# Fitting a minibinder to Stage V sporulation protein S

A lysine stands out from the first strand of Stage V sporulation protein S, offering a binder three things: backbone for hydrogen bonds, a hydrocarbon stem to lean on and a positive tip. Our 92-residue minibinder starts out wrapped around this strand. The structures and binding effects described here are all computed, not measured.

Target sequence: MDVLKVSAKSNPNSVAGALAGVLREQGAAELQAIGAGALNQAVKAVAIARGFVAPGGVDLICIPAFTDVVIDGEERTAIKLIVEPR

Starting binder: SQFFLIRFKNAGLSISVYEDEVGEPPKYFIDVRDKDGKVLKHFKISKDFADYVIDIWDKEGSKKKIANVVKDFLKKNGVDVNDDNFSVYKVN

Predicted complex (target, then binder):
């Protein structure tokens, strides 16, 4: 499953475009967000991606979970959003 | 913030090119992941290299050039991805 890292600075429209592409190719995707600002942008990206895939008859769901990520040798707790068709 | 996702379909690898904003100045990385999303390699890259890859997209939009520049970086760092079957996504 492909992983898309989202930050508070992310453009939700751009993330949504990538997310729709990954979903088309792979059938599912994971967004990773550390902190509230990043999570806000990730959820917005899912909402926008629903509009991109709706004409194709696809209805997306989003399943949040905690996950640990390691960046520069330091473990951080993130929210992952598993995005897949209903 | 992730700039690119590159999937090498035959090799079964996905590459994240991204910035981590924890601390100042920000740091830049390339991660190599397997098909399950597990990080196999975590490389620190320079800001200048990250900017170069971003600039290819901004000026040319060339997915092939981006994939080739990233393959060359990986080869120089011990990861030989001999795969011309790829997808490139601009994430941010």
């Amino acid at each position: 499953m492909d992983v898309l890292k989202v930050s508070a600075k992310s453009n939700p429209n751009s993330v949504a475009g990538a997310l729709a592409g990954v979903l088309r190719e792979q059938g599912a995707a994971e967004l990773q967000a550390i902190g509230a600002g990043a999570l806000n942008q990730a959820v917005k990206a899912v909402a926008i991606a629903r509009g991109f895939v709706a004409p194709g008859g696809v209805d997306l769901i989003c399943i949040p979970a905690f996950t640990d990520v390691v960046i520069d040798g330091e473990e951080r707790t993130a929210i992952k959003l598993i995005v897949e068709p209903r | 913030s992730q700039f690119f996702l590159i999937r090498f379909k035959n090799a079964g690898l996905s590459i994240s090119v991204y910035e981590d904003e924890v601390g100042e100045p920000p740091k830049y990385f390339i991660d190599v992941r397997d098909k399950d999303g597990k990080v196999l390699k975590h490389f620190k890259i320079s800001k200048d290299f990250a900017d170069y890859v971003i600039d290819i997209w901004d000026k040319e939009g060339s997915k092939k050039k981006i994939a080739n520049v990233v393959k060359d970086f990986l080869k120089k760092n011990g990861v030989d991805v001999n795969d011309d079957n790829f997808s490139v996504y601009k994430v941010n």

Each variant is made from the working design, the best one so far, and compared with it.

## 1. Y18W

Built from the starting design, the Y18W variant is predicted to be the stronger binder. Tyr18, on the binder's second strand, rests against that lysine, target Lys5. Tryptophan keeps the contact and also reaches target Ile71, so its larger ring probably helps by bridging two greasy side chains. Trp18 joins the working design.

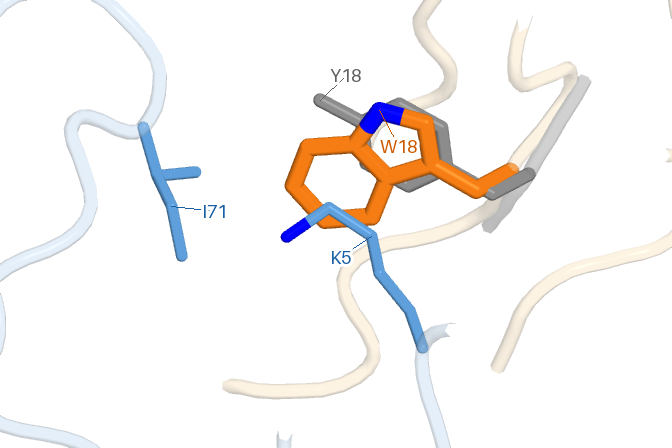
Y18W beside target Lys5 and Ile71, with the old side chain gray, the new one orange and target residues blue. Throughout, dashed lines are the polar contacts of just the one model drawn; only those that persist from model to model count as bonds in the text.

## 2. D20H, R33V, K76E

With D20H, R33V and K76E, the complex is predicted to be far looser. Before the swaps, binder Asp20 lies against target Ile71 and binder Arg33 against target Val3, while Lys76, on the binder's second helix, has no steady partner. Short valine may fail to replace arginine's long stem, but the variant cannot be placed reliably on the target, leaving the cause open.

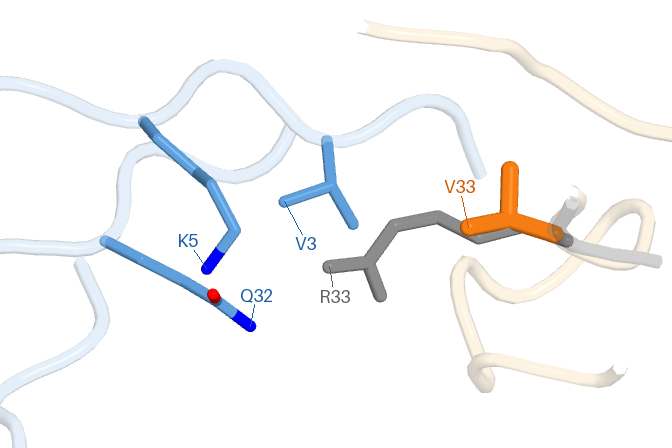
R33V, overlaid on the earlier design's pose, with target Val3, Lys5 and Gln32.

## 3. V17I, V22F, H42Q

Next come V17I, V22F and H42Q, and predicted affinity improves. His42, on the binder's fourth strand, hydrogen-bonds to the backbone of target Asp72. Glutamine's flexible amide keeps that bond and adds one to the backbone of target Val70.

Binder position 17 still has no steady contact, and Phe22 only grazes target Ile34 and Arg76. The extra bond is a plausible explanation, though no swap is tested alone. All three carry forward.

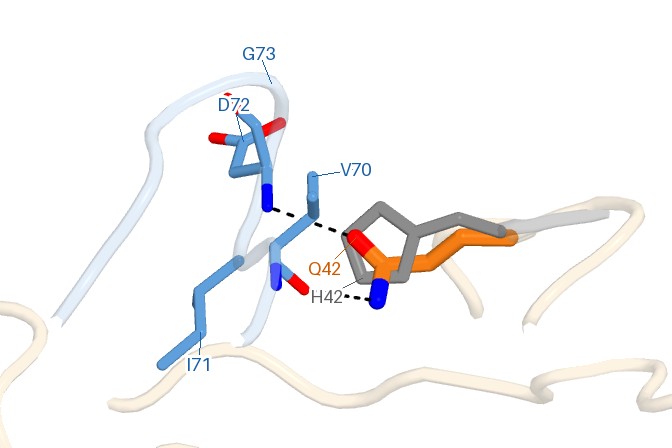
H42Q with target Val70, Ile71, Asp72 and Gly73.

## 4. F22E, P25E, Q42H

The F22E, P25E, Q42H variant is expected to lose affinity. In the binder's loop, Glu22 settles against target Arg76, while position 25 stays out of contact. Restoring the binder's His42 gives up the bond to target Val70, which may outweigh anything Glu22 adds. The working design stands.

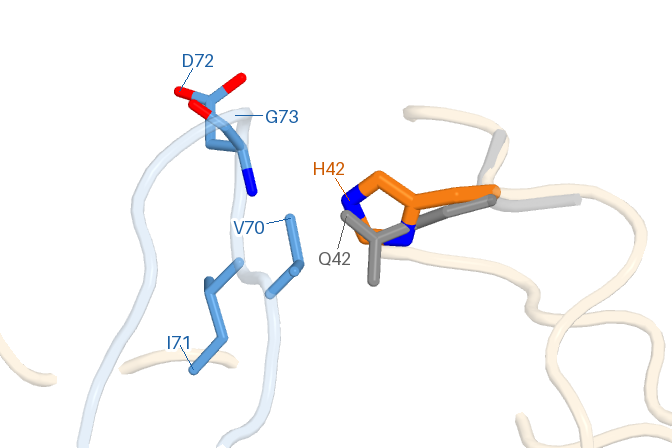
Q42H beside the target stretch from Val70 to Gly73.

## 5. Q2Y, D31E, R33L

Made with Q2Y, D31E and R33L, this variant is modelled as a much weaker binder. Gln2, on the binder's first strand, touches target Lys5 and hydrogen-bonds to its backbone; tyrosine does neither. On the binder's third strand, Glu31 gains a salt bridge to that lysine, and Leu33 still meets target Val3.

The charges look better matched, yet hydrogen bonds to target Ser7 and Asn11 disappear elsewhere. The binder may be sitting differently.

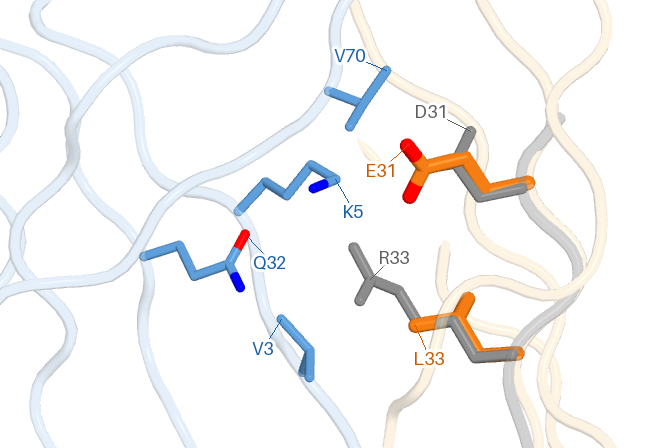
R33L and D31E with target Val3, Lys5, Gln32 and Val70.

## 6. Q42H, A50V, E60D

The complex bearing Q42H, A50V and E60D is computed to be far looser. Positions 50 and 60, in the binder's first helix, have no steady target contact before or after. Histidine this time loses both of binder Gln42's backbone bonds, and binder Phe29 comes off target Ile71. That side of the interface seems to loosen, perhaps with an indirect push from the helix swaps.

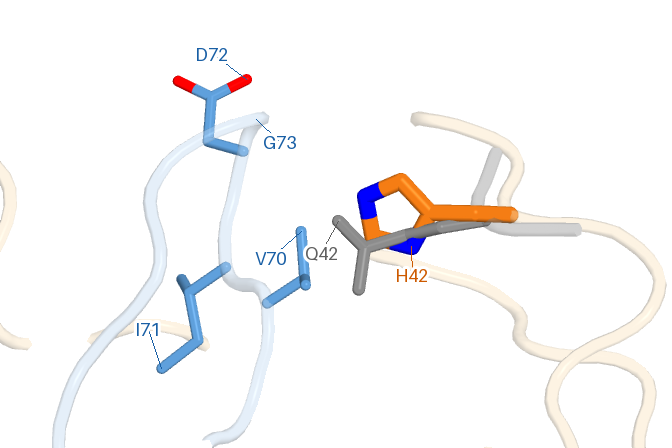
Q42H near target Val70, Ile71, Asp72 and Gly73.

## 7. E24D, S46T, F49L

The swaps are E24D, S46T and F49L, and predicted affinity holds about steady. Binder positions 24 and 46 sit in loops and 49 in a helix, and none engages the target in either form. The swaps are not kept.

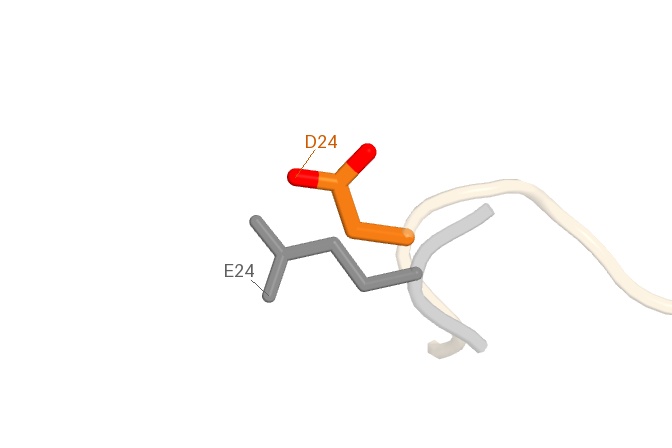
E24D, with no target residue close enough to draw.

## 8. K64R

The K64R variant is expected to keep roughly the working design's affinity. One positive side chain replaces another on the binder's second helix, and neither has a lasting target contact. Lys64 stays.

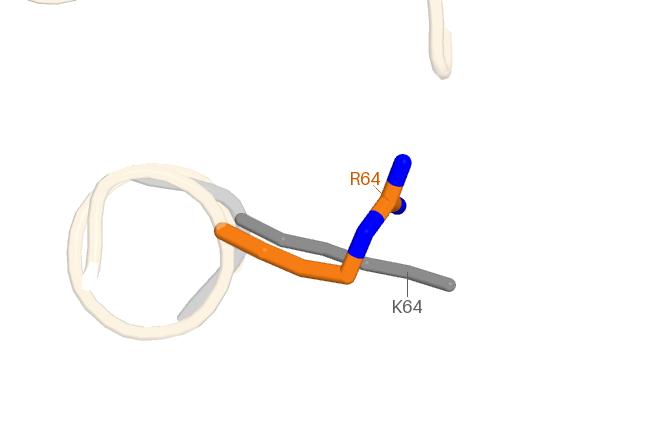
K64R, with no target residue within drawing distance.

## 9. E24D

Built with E24D alone, the binder is predicted to be neither stronger nor weaker. This loop swap shortens the side chain by one carbon and preserves its charge, with no target contact to gain or lose. Glu24 stays.

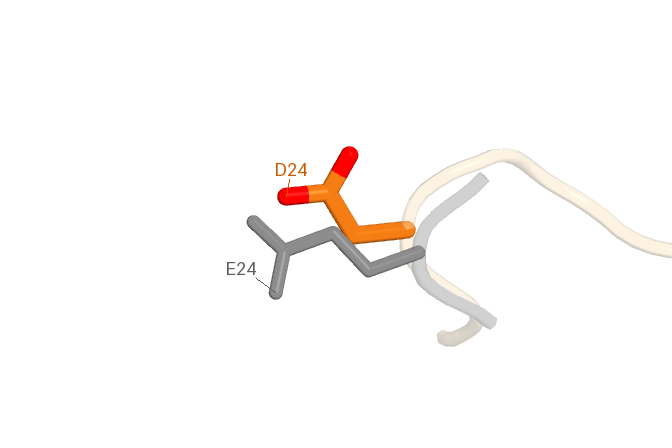
E24D, with no target residue near enough to appear.

## 10. Q2H, D20L, R33Y

With Q2H, D20L and R33Y, the modelled complex is much looser. Locally, little seems amiss. Binder His2 retains the bond to target Lys5's backbone, and binder Leu20 still meets target Ile71. Binder Tyr33 keeps target Val3 while adding a hydrogen bond to Lys5.

Farther away, binder Asn92 loses its bond to target Ser10, but other contacts form, including a salt bridge from binder Asp31 to target Lys5. The contacts do not explain so large a drop.

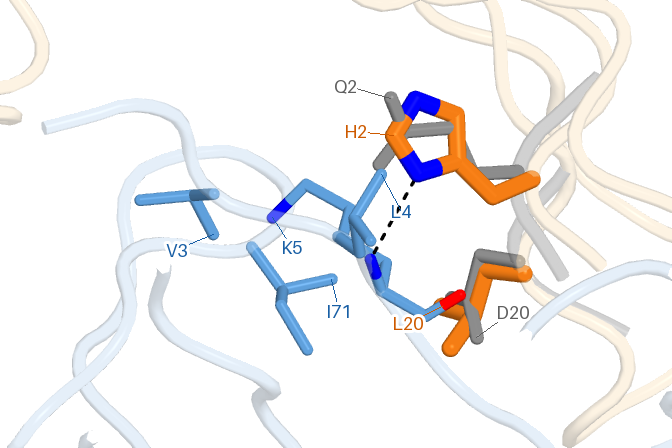
Q2H and D20L with target Val3, Leu4, Lys5 and Ile71.

## 11. E21R, F22L, V91I

In go E21R, F22L and V91I, and predicted affinity falls sharply. Reversing the charge at binder position 21 removes its hydrogen bond to target Ser7, while neighbouring Leu22 rests on target Ile34.

Near the binder's tail, Val91 touches target Leu4 and Ala18 and makes a backbone-to-backbone bond with target Val15. Isoleucine touches Leu4 and Val15 but loses that bond, and binder Asn92 loses its bond to target Ser10. These missing polar links may together account for the decline.

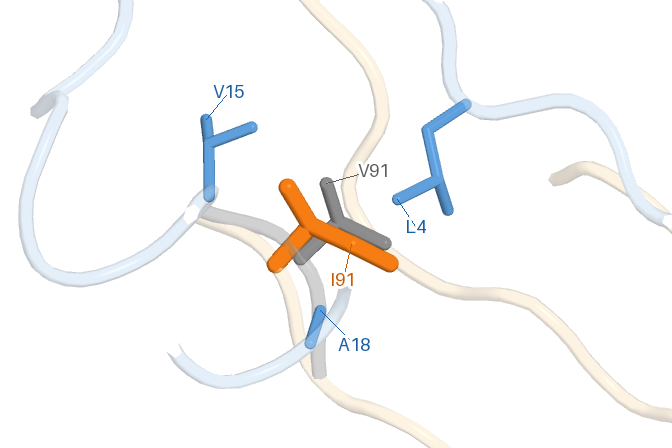
V91I with target Leu4, Val15 and Ala18.

## 12. Q2W, R33W, K35Y

The Q2W, R33W, K35Y variant is expected to lose a great deal of affinity. The binder's Gln2, Arg33 and Lys35 normally hold the start of the target chain at Lys5, Val3 and Met1, respectively. Three bulky rings may crowd this stretch, but no trustworthy arrangement of the complex emerges to check that idea.

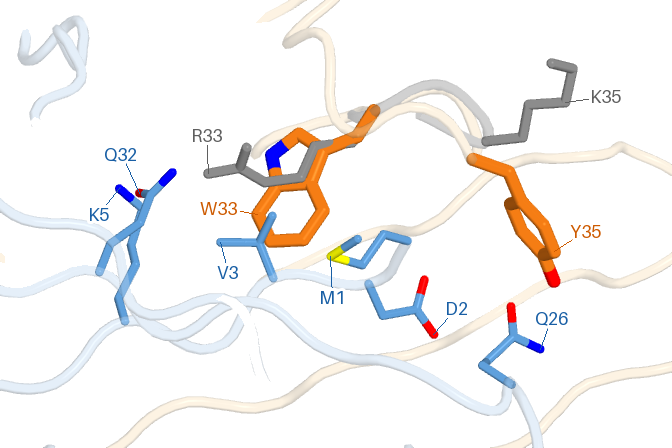
R33W and K35Y, overlaid on the earlier design's pose, with target Met1, Asp2, Val3, Lys5, Gln26 and Gln32.

## 13. E21D, Q42H, N68D

Carrying E21D, Q42H and N68D, this variant is predicted to be the weaker binder. Binder Asp21 trades the bond to target Ser7 for a salt bridge with target Lys9, and binder helix position 68 remains uninvolved. The binder's His42 again lacks both backbone bonds, and its Phe29 leaves target Ile71 and Asp72. One new charge pair apparently cannot cover those losses.

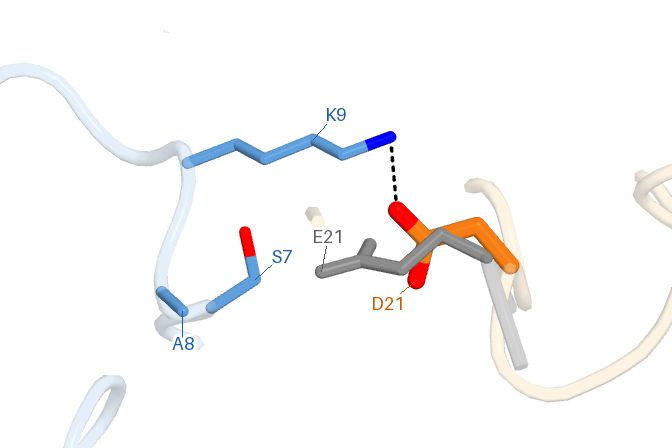
E21D with target Ser7, Ala8 and Lys9.

## 14. Q2Y, Q42I, V91W

The complex with Q2Y, Q42I and V91W is computed to be about as tight as the working design's. Binder Tyr2 lets go of target Lys5, and binder Ile42 replaces glutamine's hydrogen bonds with nonpolar contact at target Val70.

Meanwhile, binder Trp91 spreads across target Leu4, Lys5, Ser14, Val15 and Ala18, bonding to the backbone of Lys5 instead of Val15. Its broad ring may offset the losses, but the swaps are not adopted.

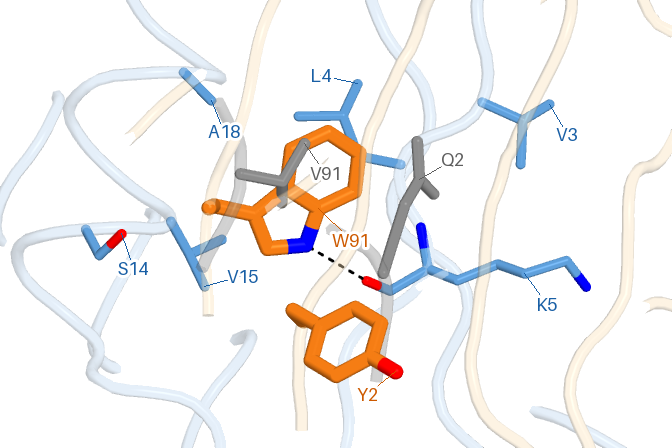
V91W and Q2Y with target Val3, Leu4, Lys5, Ser14, Val15 and Ala18.

## 15. F49L

With F49L on its own, predicted affinity is essentially maintained. Both side chains are hydrophobic, and neither makes steady contact with the target from the binder's first helix. Phe49 stays.

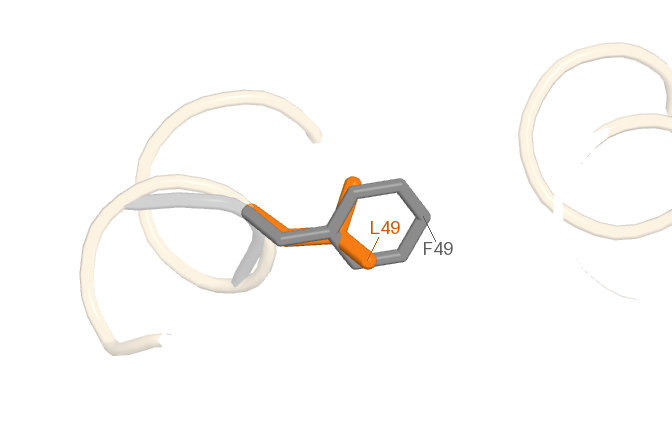
F49L, with no target residue close enough to show.

## 16. K35R

The K35R variant is expected to bind about as well as the working design. This binder loop residue bonds to target Met1 backbone to backbone, which arginine does as readily as lysine. Lys35 stays.

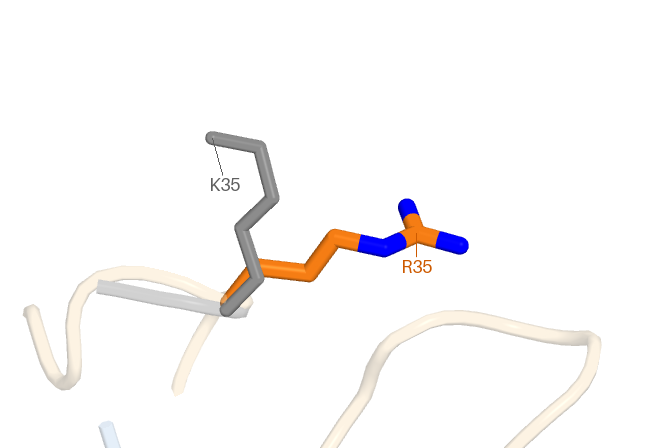
K35R, with no target residue near enough to draw.

## The resulting design

The best design is variant 3, carrying V17I, Y18W, V22F and H42Q. It is predicted to bind far better than the start, with a confidently modelled interface.

Final binder: SQFFLIRFKNAGLSISIWEDEFGEPPKYFIDVRDKDGKVLKQFKISKDFADYVIDIWDKEGSKKKIANVVKDFLKKNGVDVNDDNFSVYKVN

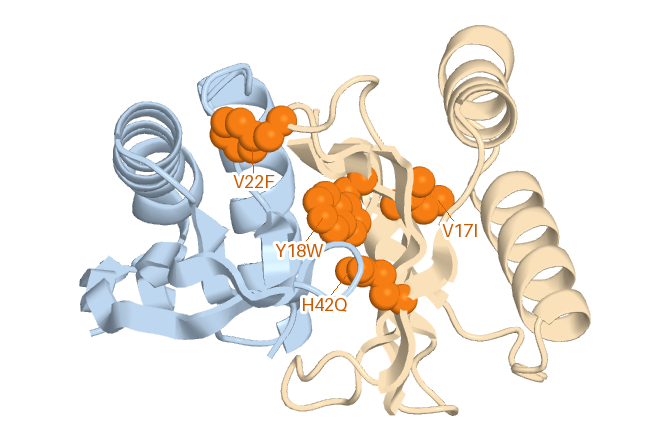
The final complex, with the target pale blue, the binder pale orange and side chains that differ from the start as orange spheres.

## What this target wants

The predictions favor a broad aromatic ring at binder position 18, spanning target Lys5 and Ile71. Tryptophan there is the only gain traced to a single swap. At binder position 42 they favor glutamine, which reaches the backbone of target Val70 and Asp72. Every variant restoring histidine fares worse, while isoleucine is tolerated alongside Tyr2 and Trp91.

They also favor keeping binder Arg33 against target Val3, despite the like charge on nearby Lys5. Every variant replacing it fares far worse, although each carries other swaps too.

The binder's remaining grip includes Gln2 and Glu21 hydrogen-bonding to target Lys5 and Ser7, and positive Arg7, Lys9 and Lys27 pairing with target Asp2, Glu25 and Asp72. Binder Leu5, Phe29, Tyr89 and Val91 supply nonpolar packing, and Asn92 ties down the tail. Most of these are never swapped, so their value is inferred from structure alone.

The predictions discourage piling large rings around the target's first few residues, or giving up existing hydrogen bonds for a new salt bridge. The conservative swaps tested on their own away from the interface bring no predicted gain.